User: The target is a tautomerase cis-CaaD-like domain-containing protein from an unclassified Rhodococcus: MPLWNIRTAKNVYTADDKKAFADSITSFYLDVVGLPKFYTSVVFHEFDPENFFLGGEPTDDFVLIEVVHVARNMDELSEKLGTTMTEDDLYSLMRESFAGIIRPFVDDRGLRWETAVVEGLFKSWMIDGMTPPPPFSDAEKTWARQNKPSPYDTASA

The starting design is a 76-residue minibinder: SDEELIRGSPTARELLHLIKKLTESVIFSQRLKANGDEEREELILDDDELMIVIRFIMFMAKLFMPTLPKLVKENQ

Co-folded model of the target and the binder:
């Protein structure tokens, strides 16, 4: 996890669009955050007009994006940066990084959009029946290199 | 100016200022590390945190350089 749930009307994105959008999201978490590639899931949900409403009206030009995060605790990093960066500064940067990923697929296409981030509980997270290794642990780095989960020694993680 | 602040979204100048502030935060943390400042050791970025912040700065900088292919084409 991250999980991106991208909700649209039908026929908003081609297969190539979906692949490109999913690749951009996955590359951000791999190349910037350092997460194992397989931690990132991108799911497109497409709806007929009777199943998707904005402001009580059917919508065909709105993209609703839910982002679920679990793998990183950003609070400690935010505190370390807080001597020169305000919380508002950091959230502005985070929002603009997501906007940079999203805009080619929404604003550049005349689509409306909304995002929200949901923080999940690391302690309840499972992959293939295993508890994922702690952030930045040697086991997490091994999972990232091999791009798959594997058993690990919790005492050495 | 005031015109740049009307829309509720950051302008390119405002984003560059935020990236500069973030870069200065990294420099400040590394100066604390280099000076061995024990009173503020909890403000020192570890190697993993530092790498993420550097990669994030590079990612954000790349978002502002859409003309790079044009520069390559015109000159080089």
């Amino acid at each position: 996890m991250p999980l991106w749930n991208i909700r649209t009307a039908k026929n908003v994105y081609t297969a190539d669009d979906k692949k490109a959008f999913a690749d951009s999201i996955t590359s951000f978490y791999l190349d910037v955050v350092g997460l194992p590639k397989f931690y990132t899931s991108v799911v497109f949900h497409e709806f007929d007009p009777e199943n998707f409403f904005l402001g009580g009206e059917p919508t065909d030009d709105f993209v609703l994006i839910e982002v679920v995060h679990v793998a990183r605790n950003m609070d400690e990093l935010s505190e370390k940066l807080g001597t020169t960066m305000t919380e508002d500064d950091l959230y502005s940067l985070m929002r603009e990084s997501f906007a940079g990923i999203i805009r080619p697929f929404v604003d550049d296409r005349g689509l409306r959009w909304e995002t929200a981030v949901v923080e999940g509980l690391f302690k309840s997270w499972m992959i293939d029946g295993m508890t994922p290794p702690p952030p930045f642990s040697d086991a997490e780095k091994t999972w990232a290199r091999q791009n798959k989960p594997s058993p690990y020694d919790t005492a050495s993680a | 100016s005031d015109e740049e602040l009307i829309r509720g979204s950051p302008t390119a100048r405002e984003l560059l200022h935020l990236i500069k502030k973030l870069t200065e935060s990294v420099i400040f943390s590394q100066r604390l590390k280099a000076n061995g400042d024990e009173e503020r050791e909890e403000l020192i970025l570890d190697d993993d945190e530092l790498m993420i912040v550097i990669r994030f700065i590079m990612f954000m900088a790349k978002l502002f350089m859409p003309t790079l292919p044009k520069l390559v084409k015109e000159n080089q």

Where do they meet?

Model: Binder helices 2 and 3 and their connecting loop cover a mostly helical site. The target offers hydrophobic Phe28, Val32, Leu77, Met85 and Leu93, alongside charged Lys80, Asp89 and Glu96. All structures and effects on binding here are computed, not measured.

User: Binder Leu18, in helix 2, rests against target Asp89 and Leu93. Suppose L18M is introduced. What happens to binding?

Model: It likely improves, making this candidate the incumbent, the design that further substitutions build on. Methionine keeps both contacts and reaches target Ser92, while binder Glu14 and His17 gain hydrogen bonds to target Ser92 and Asp89. The helix may sit more snugly.

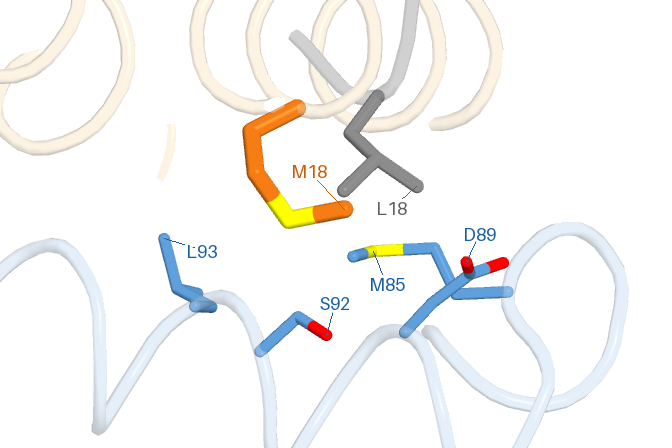
L18M is shown with the old side chain gray, the new one orange, and target Met85, Asp89, Ser92 and Leu93 blue. Dashes in these pictures mark polar contacts in a single prediction; the discussion ignores those that don't recur across predictions.

User: Binder Glu42, in the loop, grazes target Lys80. Would you expect E42D to destabilise the complex?

Model: No, stability likely stays the same, and the incumbent stands. Aspartate preserves the charge and the marginal contact.

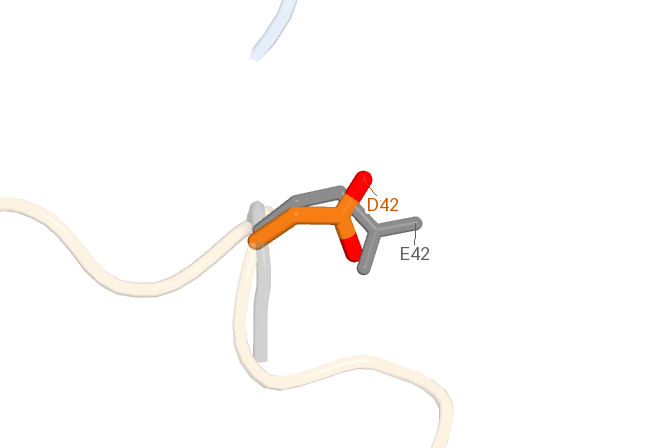
E42D is shown, with no target residue near enough to draw.

User: Binder Leu15 touches target Glu96, Glu42 grazes Lys80, and Phe56 in helix 3 meets target Phe28, Val32 and Leu93. Do L15K, E42L and F56I strengthen or weaken the complex?

Model: They are predicted to weaken it greatly. Lys15 has no steady contact, Leu42 stays marginal, and Ile56 loses target Phe28. Reduced packing may be responsible, though no substitution is isolated.

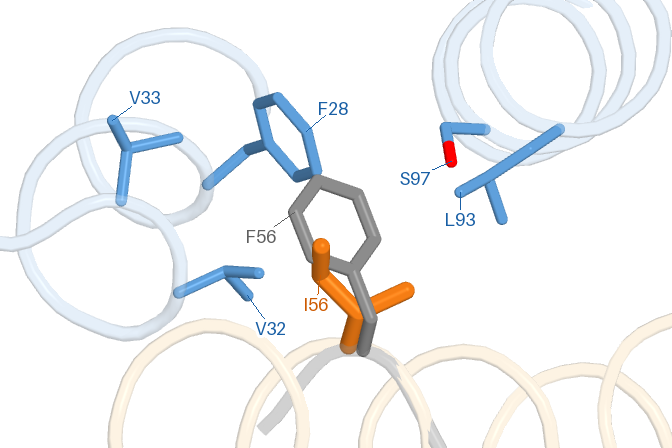
F56I is shown with target Phe28, Val32 and Leu93.

User: Binder Thr11 skims target Glu96 and Arg103, and Ile52 touches Phe136. Binder Lys21 hydrogen-bonds to target Thr84's backbone and lies against Met85 and Asp89. What happens with T11R, K21W and I52A?

Model: Binding probably weakens sharply, and no reliable pose emerges. Tryptophan may fit poorly in lysine's place, while alanine offers little packing.

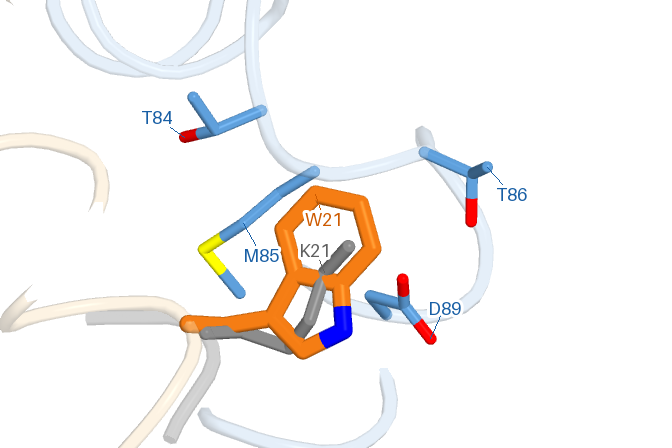
K21W is shown with target Thr84, Met85 and Asp89.

User: In the binder's loop, Leu43 touches target Thr83 and Asp46 grazes Lys80. Binder Glu49, in helix 3, salt-bridges that lysine and contacts target Leu77. Would L43F, D46Y and E49L destabilise the complex?

Model: Yes, likely severely. The binder cannot be placed confidently, but removing two acids near a target lysine is a plausible cause.

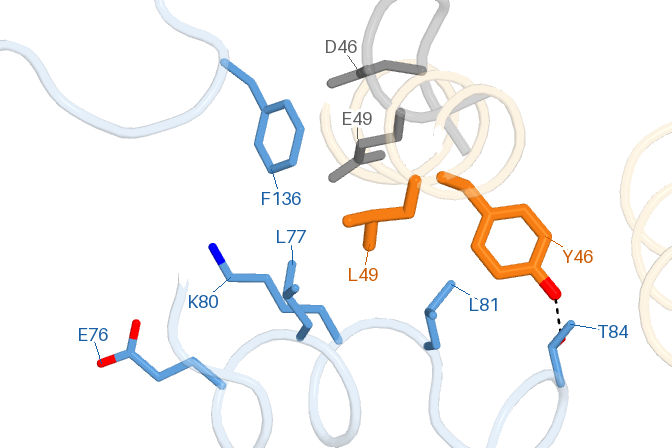
E49L and D46Y are shown with target Glu76, Leu77 and Lys80.

User: Binder Val53 only brushes target Leu77 and Leu81. Does V53L strengthen or weaken the complex when joined by L43Y and E49T, at those same Thr83 and Lys80 contacts?

Model: The prediction is a much weaker complex. Tyr43 keeps its contact and Leu53 packs against both target leucines, but Thr49 loses the salt bridge. Binder Asp46 pairs with target Lys80 instead, apparently without compensating.

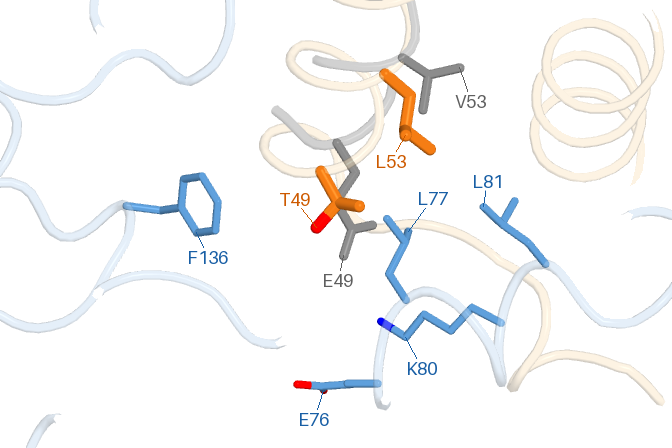
E49T and V53L are shown with target Leu77, Lys80 and Leu81.

User: The binder's own Phe28 covers target Thr83 and Thr84. Suppose F28V accompanies T11R and E42D, at the faint contacts with target Glu96, Arg103 and Lys80. What happens?

Model: Probably little change, so the incumbent stays. Val28 retains target Thr84, and Arg11 approaches the like charge of target Arg103. This tolerance suggests that K21W or I52A drives the earlier loss.

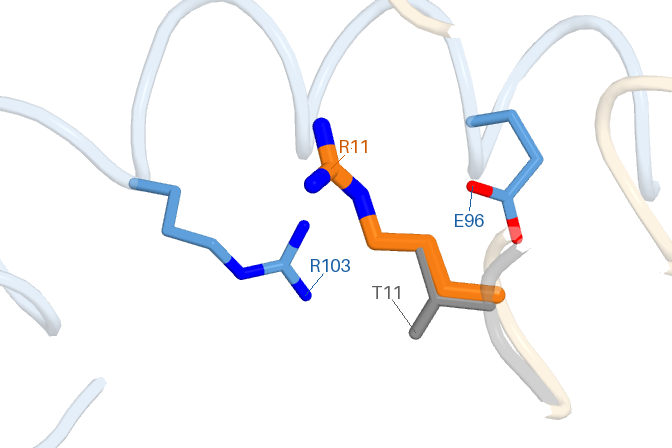
T11R is shown with target Glu96 and Arg103.

User: Binder Ile52, in helix 3, leans on target Phe136. Would I52M destabilise the complex?

Model: No, stability is likely unchanged, and isoleucine stays. Methionine additionally reaches target Val33, Met74 and Leu77, but more contacts need not mean better binding.

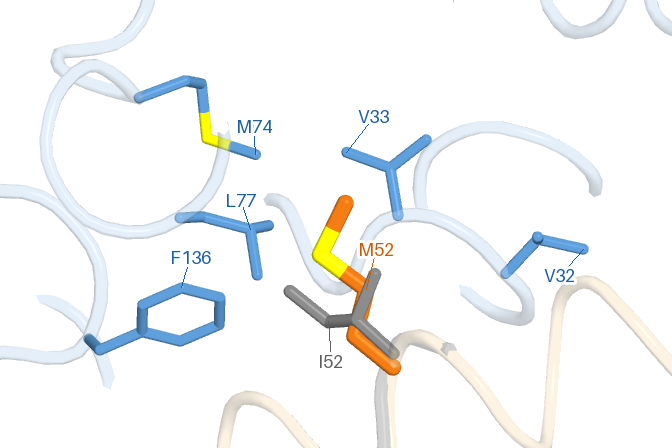
I52M is shown with target Val33, Met74, Leu77 and Phe136.

User: Binder Arg7, in helix 1, has no steady partner, while Leu45 and Ile52 touch target Lys80 and Phe136 respectively. Do R7H, L45W and I52M strengthen or weaken the complex?

Model: They likely weaken it. His7 stays unengaged, Met52 keeps target Phe136, and Trp45 adds target Leu81, but binder Glu49 loses target Leu77. Since I52M alone is neutral, the bulky tryptophan in the loop is a reasonable suspect.

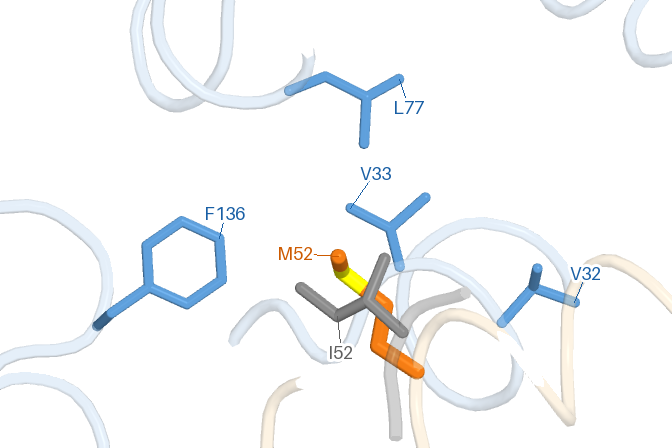
I52M is shown with target Val32, Val33, Leu77 and Phe136.

User: Along binder helix 2, Glu14 hydrogen-bonds to target Ser92, Lys21 to Thr84's backbone, and Leu22 nestles against target Met85 and Leu93. What would E14I, K21T and L22V do?

Model: Binding would probably fall steeply, with no dependable pose. All three replacements are beta-branched, which may strain the helix as well as shorten its reach.

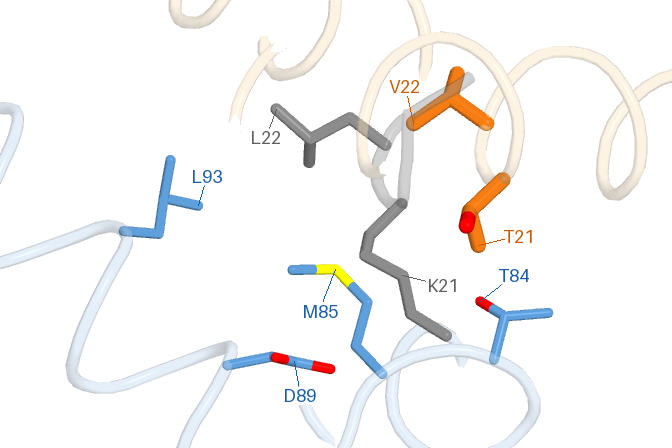
K21T and L22V are laid onto the earlier design's pose, beside target Thr84, Met85, Asp89 and Leu93.

User: Binder Glu49 pairs with target Lys80, while Phe56 and Phe59 both cover target Phe28 and Val32. Would you expect E49V, F56V and F59M to destabilise the complex?

Model: Yes, a large loss is expected, and the binding geometry is uncertain. Removing a salt bridge and two aromatic rings plausibly costs helix 3 its grip.

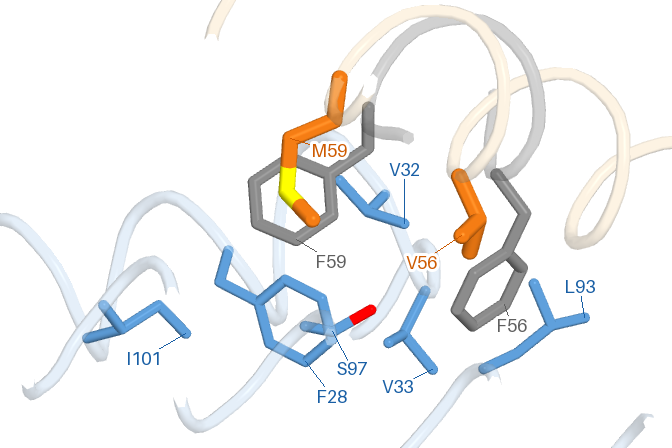
F56V and F59M are shown with target Phe28, Val32, Leu93 and Ser97.

User: Binder Glu24 grazes target Thr84, Phe56 sits on that hydrophobic patch, and Leu63 touches target Gly100. Do E24Y, F56I and L63M strengthen or weaken the complex?

Model: They likely weaken it greatly. Tyr24 packs against target Thr84 and Met63 keeps Gly100, but Ile56 loses target Phe28 and Val32. Every candidate replacing Phe56 so far fares badly, suggesting its ring matters, though it never changes alone.

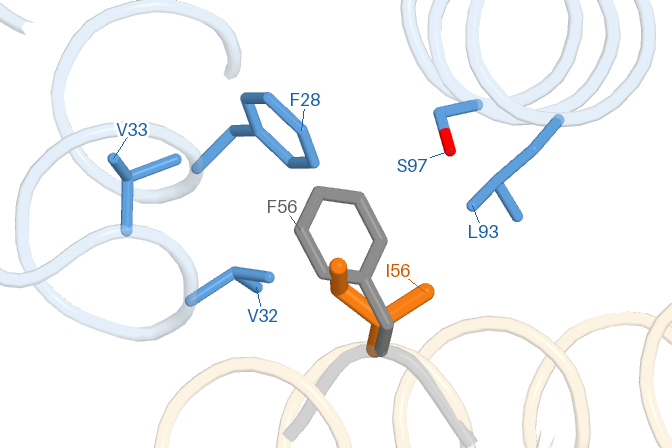
F56I is shown with target Phe28, Val32 and Leu93.

User: Binder Leu15 touches target Glu96; Met18 meets target Asp89, Ser92 and Leu93; Met60 meets target Leu93, Glu96 and Ser97. Suppose L15Q, M18L and M60I are introduced. What happens?

Model: Binding likely improves, and this becomes the incumbent. Gln15 skims target Glu96 and Arg103, the restored Leu18 contacts target Ser92, Leu93 and Glu96, and Ile60 keeps Leu93. Less flexible side chains around that leucine may help, but the contacts do not clearly explain the gain.

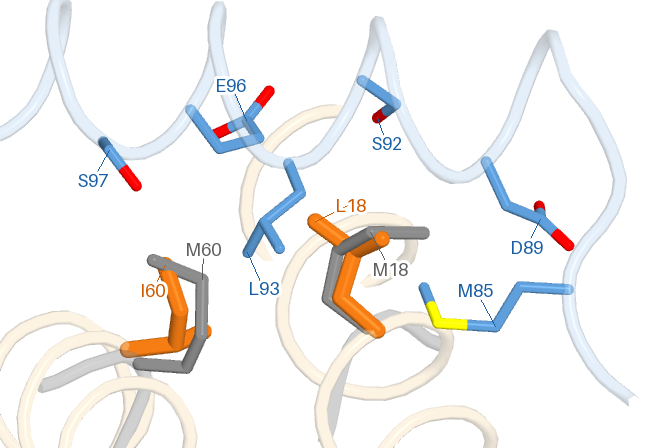
M18L and M60I are shown with target Ser92, Leu93 and Glu96.

User: Binder Glu14 hydrogen-bonds to target Ser92, touches Glu96 and lies near Asp89. Would E14M destabilise the complex?

Model: No, stability likely holds level, so glutamate stays. Methionine packs against target Ser92, and binder Gln15 gains a hydrogen bond to target Glu96, perhaps offsetting the one lost.

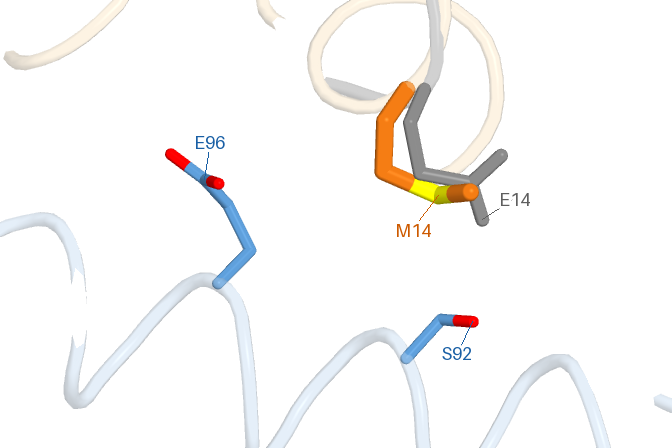
E14M is shown with target Ser92 and Glu96.

User: Binder Leu63, in helix 3, touches target Gly100, while binder Ser9 and Pro66 lack steady partners. Do S9N, L63N and P66Q strengthen or weaken the complex?

Model: They are predicted to strengthen it and are carried forward. Asn63 hydrogen-bonds to target Glu96's side chain and backbone. Binder Gln15 also bonds to that glutamate, and binder Arg55 to target Asp31's backbone. Asn9 and Gln66 make no lasting contact, though removing proline may steady helix 3, so credit cannot be assigned.

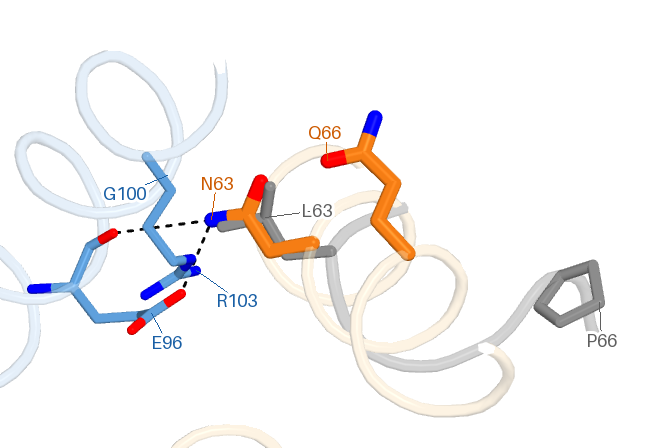
L63N and P66Q are shown with target Glu96, Gly100 and Arg103.

User: Binder Asp46, in the loop, brushes target Lys80. What would D46W do to binding?

Model: Probably very little, and the incumbent remains. Tryptophan also only brushes the lysine, so its bulk seems unused.

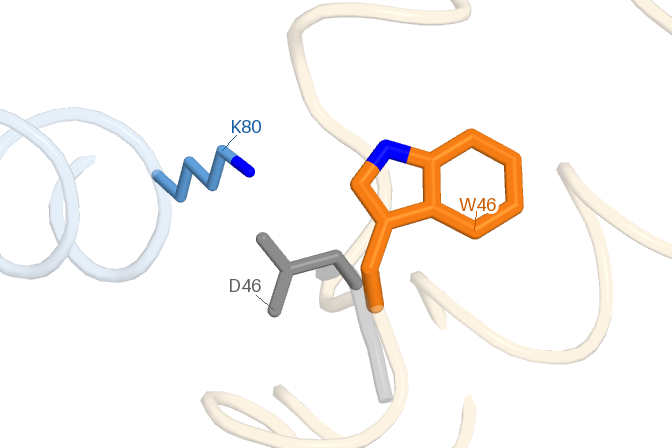
D46W is shown with target Lys80.

User: Binder His17, in helix 2, hydrogen-bonds to target Asp89. Would you expect H17P to destabilise the complex?

Model: Yes, likely severely. That bond disappears, and binder Lys21 trades its bond to target Thr84 for a salt bridge with Asp89. Proline, lacking a backbone amide hydrogen, probably distorts the helix.

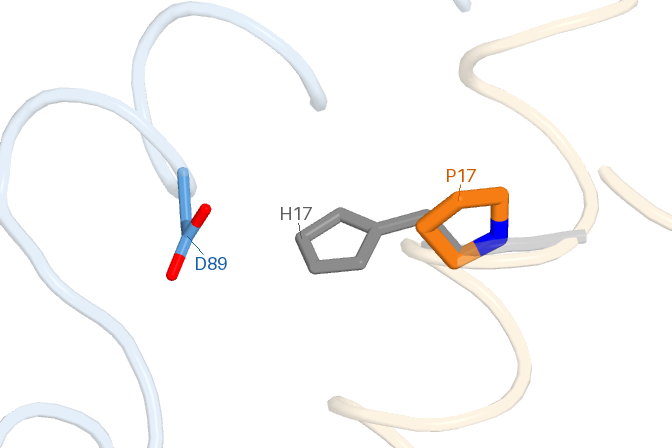
H17P is shown with target Asp89.

User: Which design is best overall?

Model: The incumbent, carrying S9N, L15Q, M60I, L63N and P66Q, has a confidently modelled interface and is predicted to bind far better than the start: SDEELIRGNPTAREQLHLIKKLTESVIFSQRLKANGDEEREELILDDDELMIVIRFIMFIAKNFMQTLPKLVKENQ

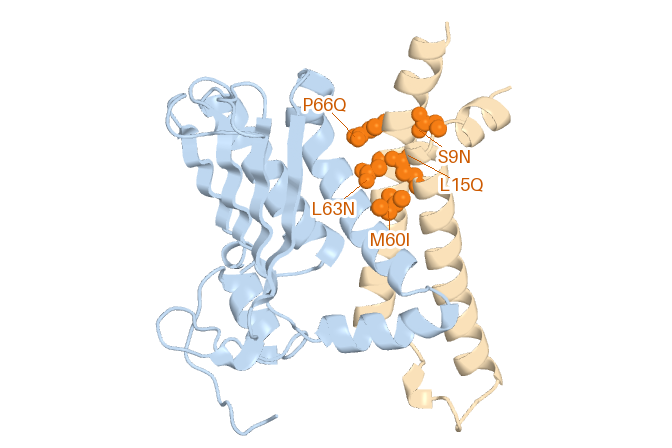
The final complex is shown with the target pale blue, the binder pale orange, and side chains differing from the start as orange spheres.

User: What does this target want from a binder?

Model: The predictions favor a hydrophobic centre: aromatic binder residues 56 and 59 over target Phe28 and Val32, with aliphatic residues 18, 22 and 60 around target Leu93.

Around it they favor polar partners: binder Glu49 for target Lys80, His17 for target Asp89, Lys21 for target Thr84's backbone, and amides at 15 and 63 for target Glu96. Much of this is inferred from grouped substitutions.

They disfavor proline within helix 2, and combinations that shrink binder Phe56 or replace Glu49 or Lys21. Extra bulk at binder position 46 or extra reach at 52 brings no predicted gain.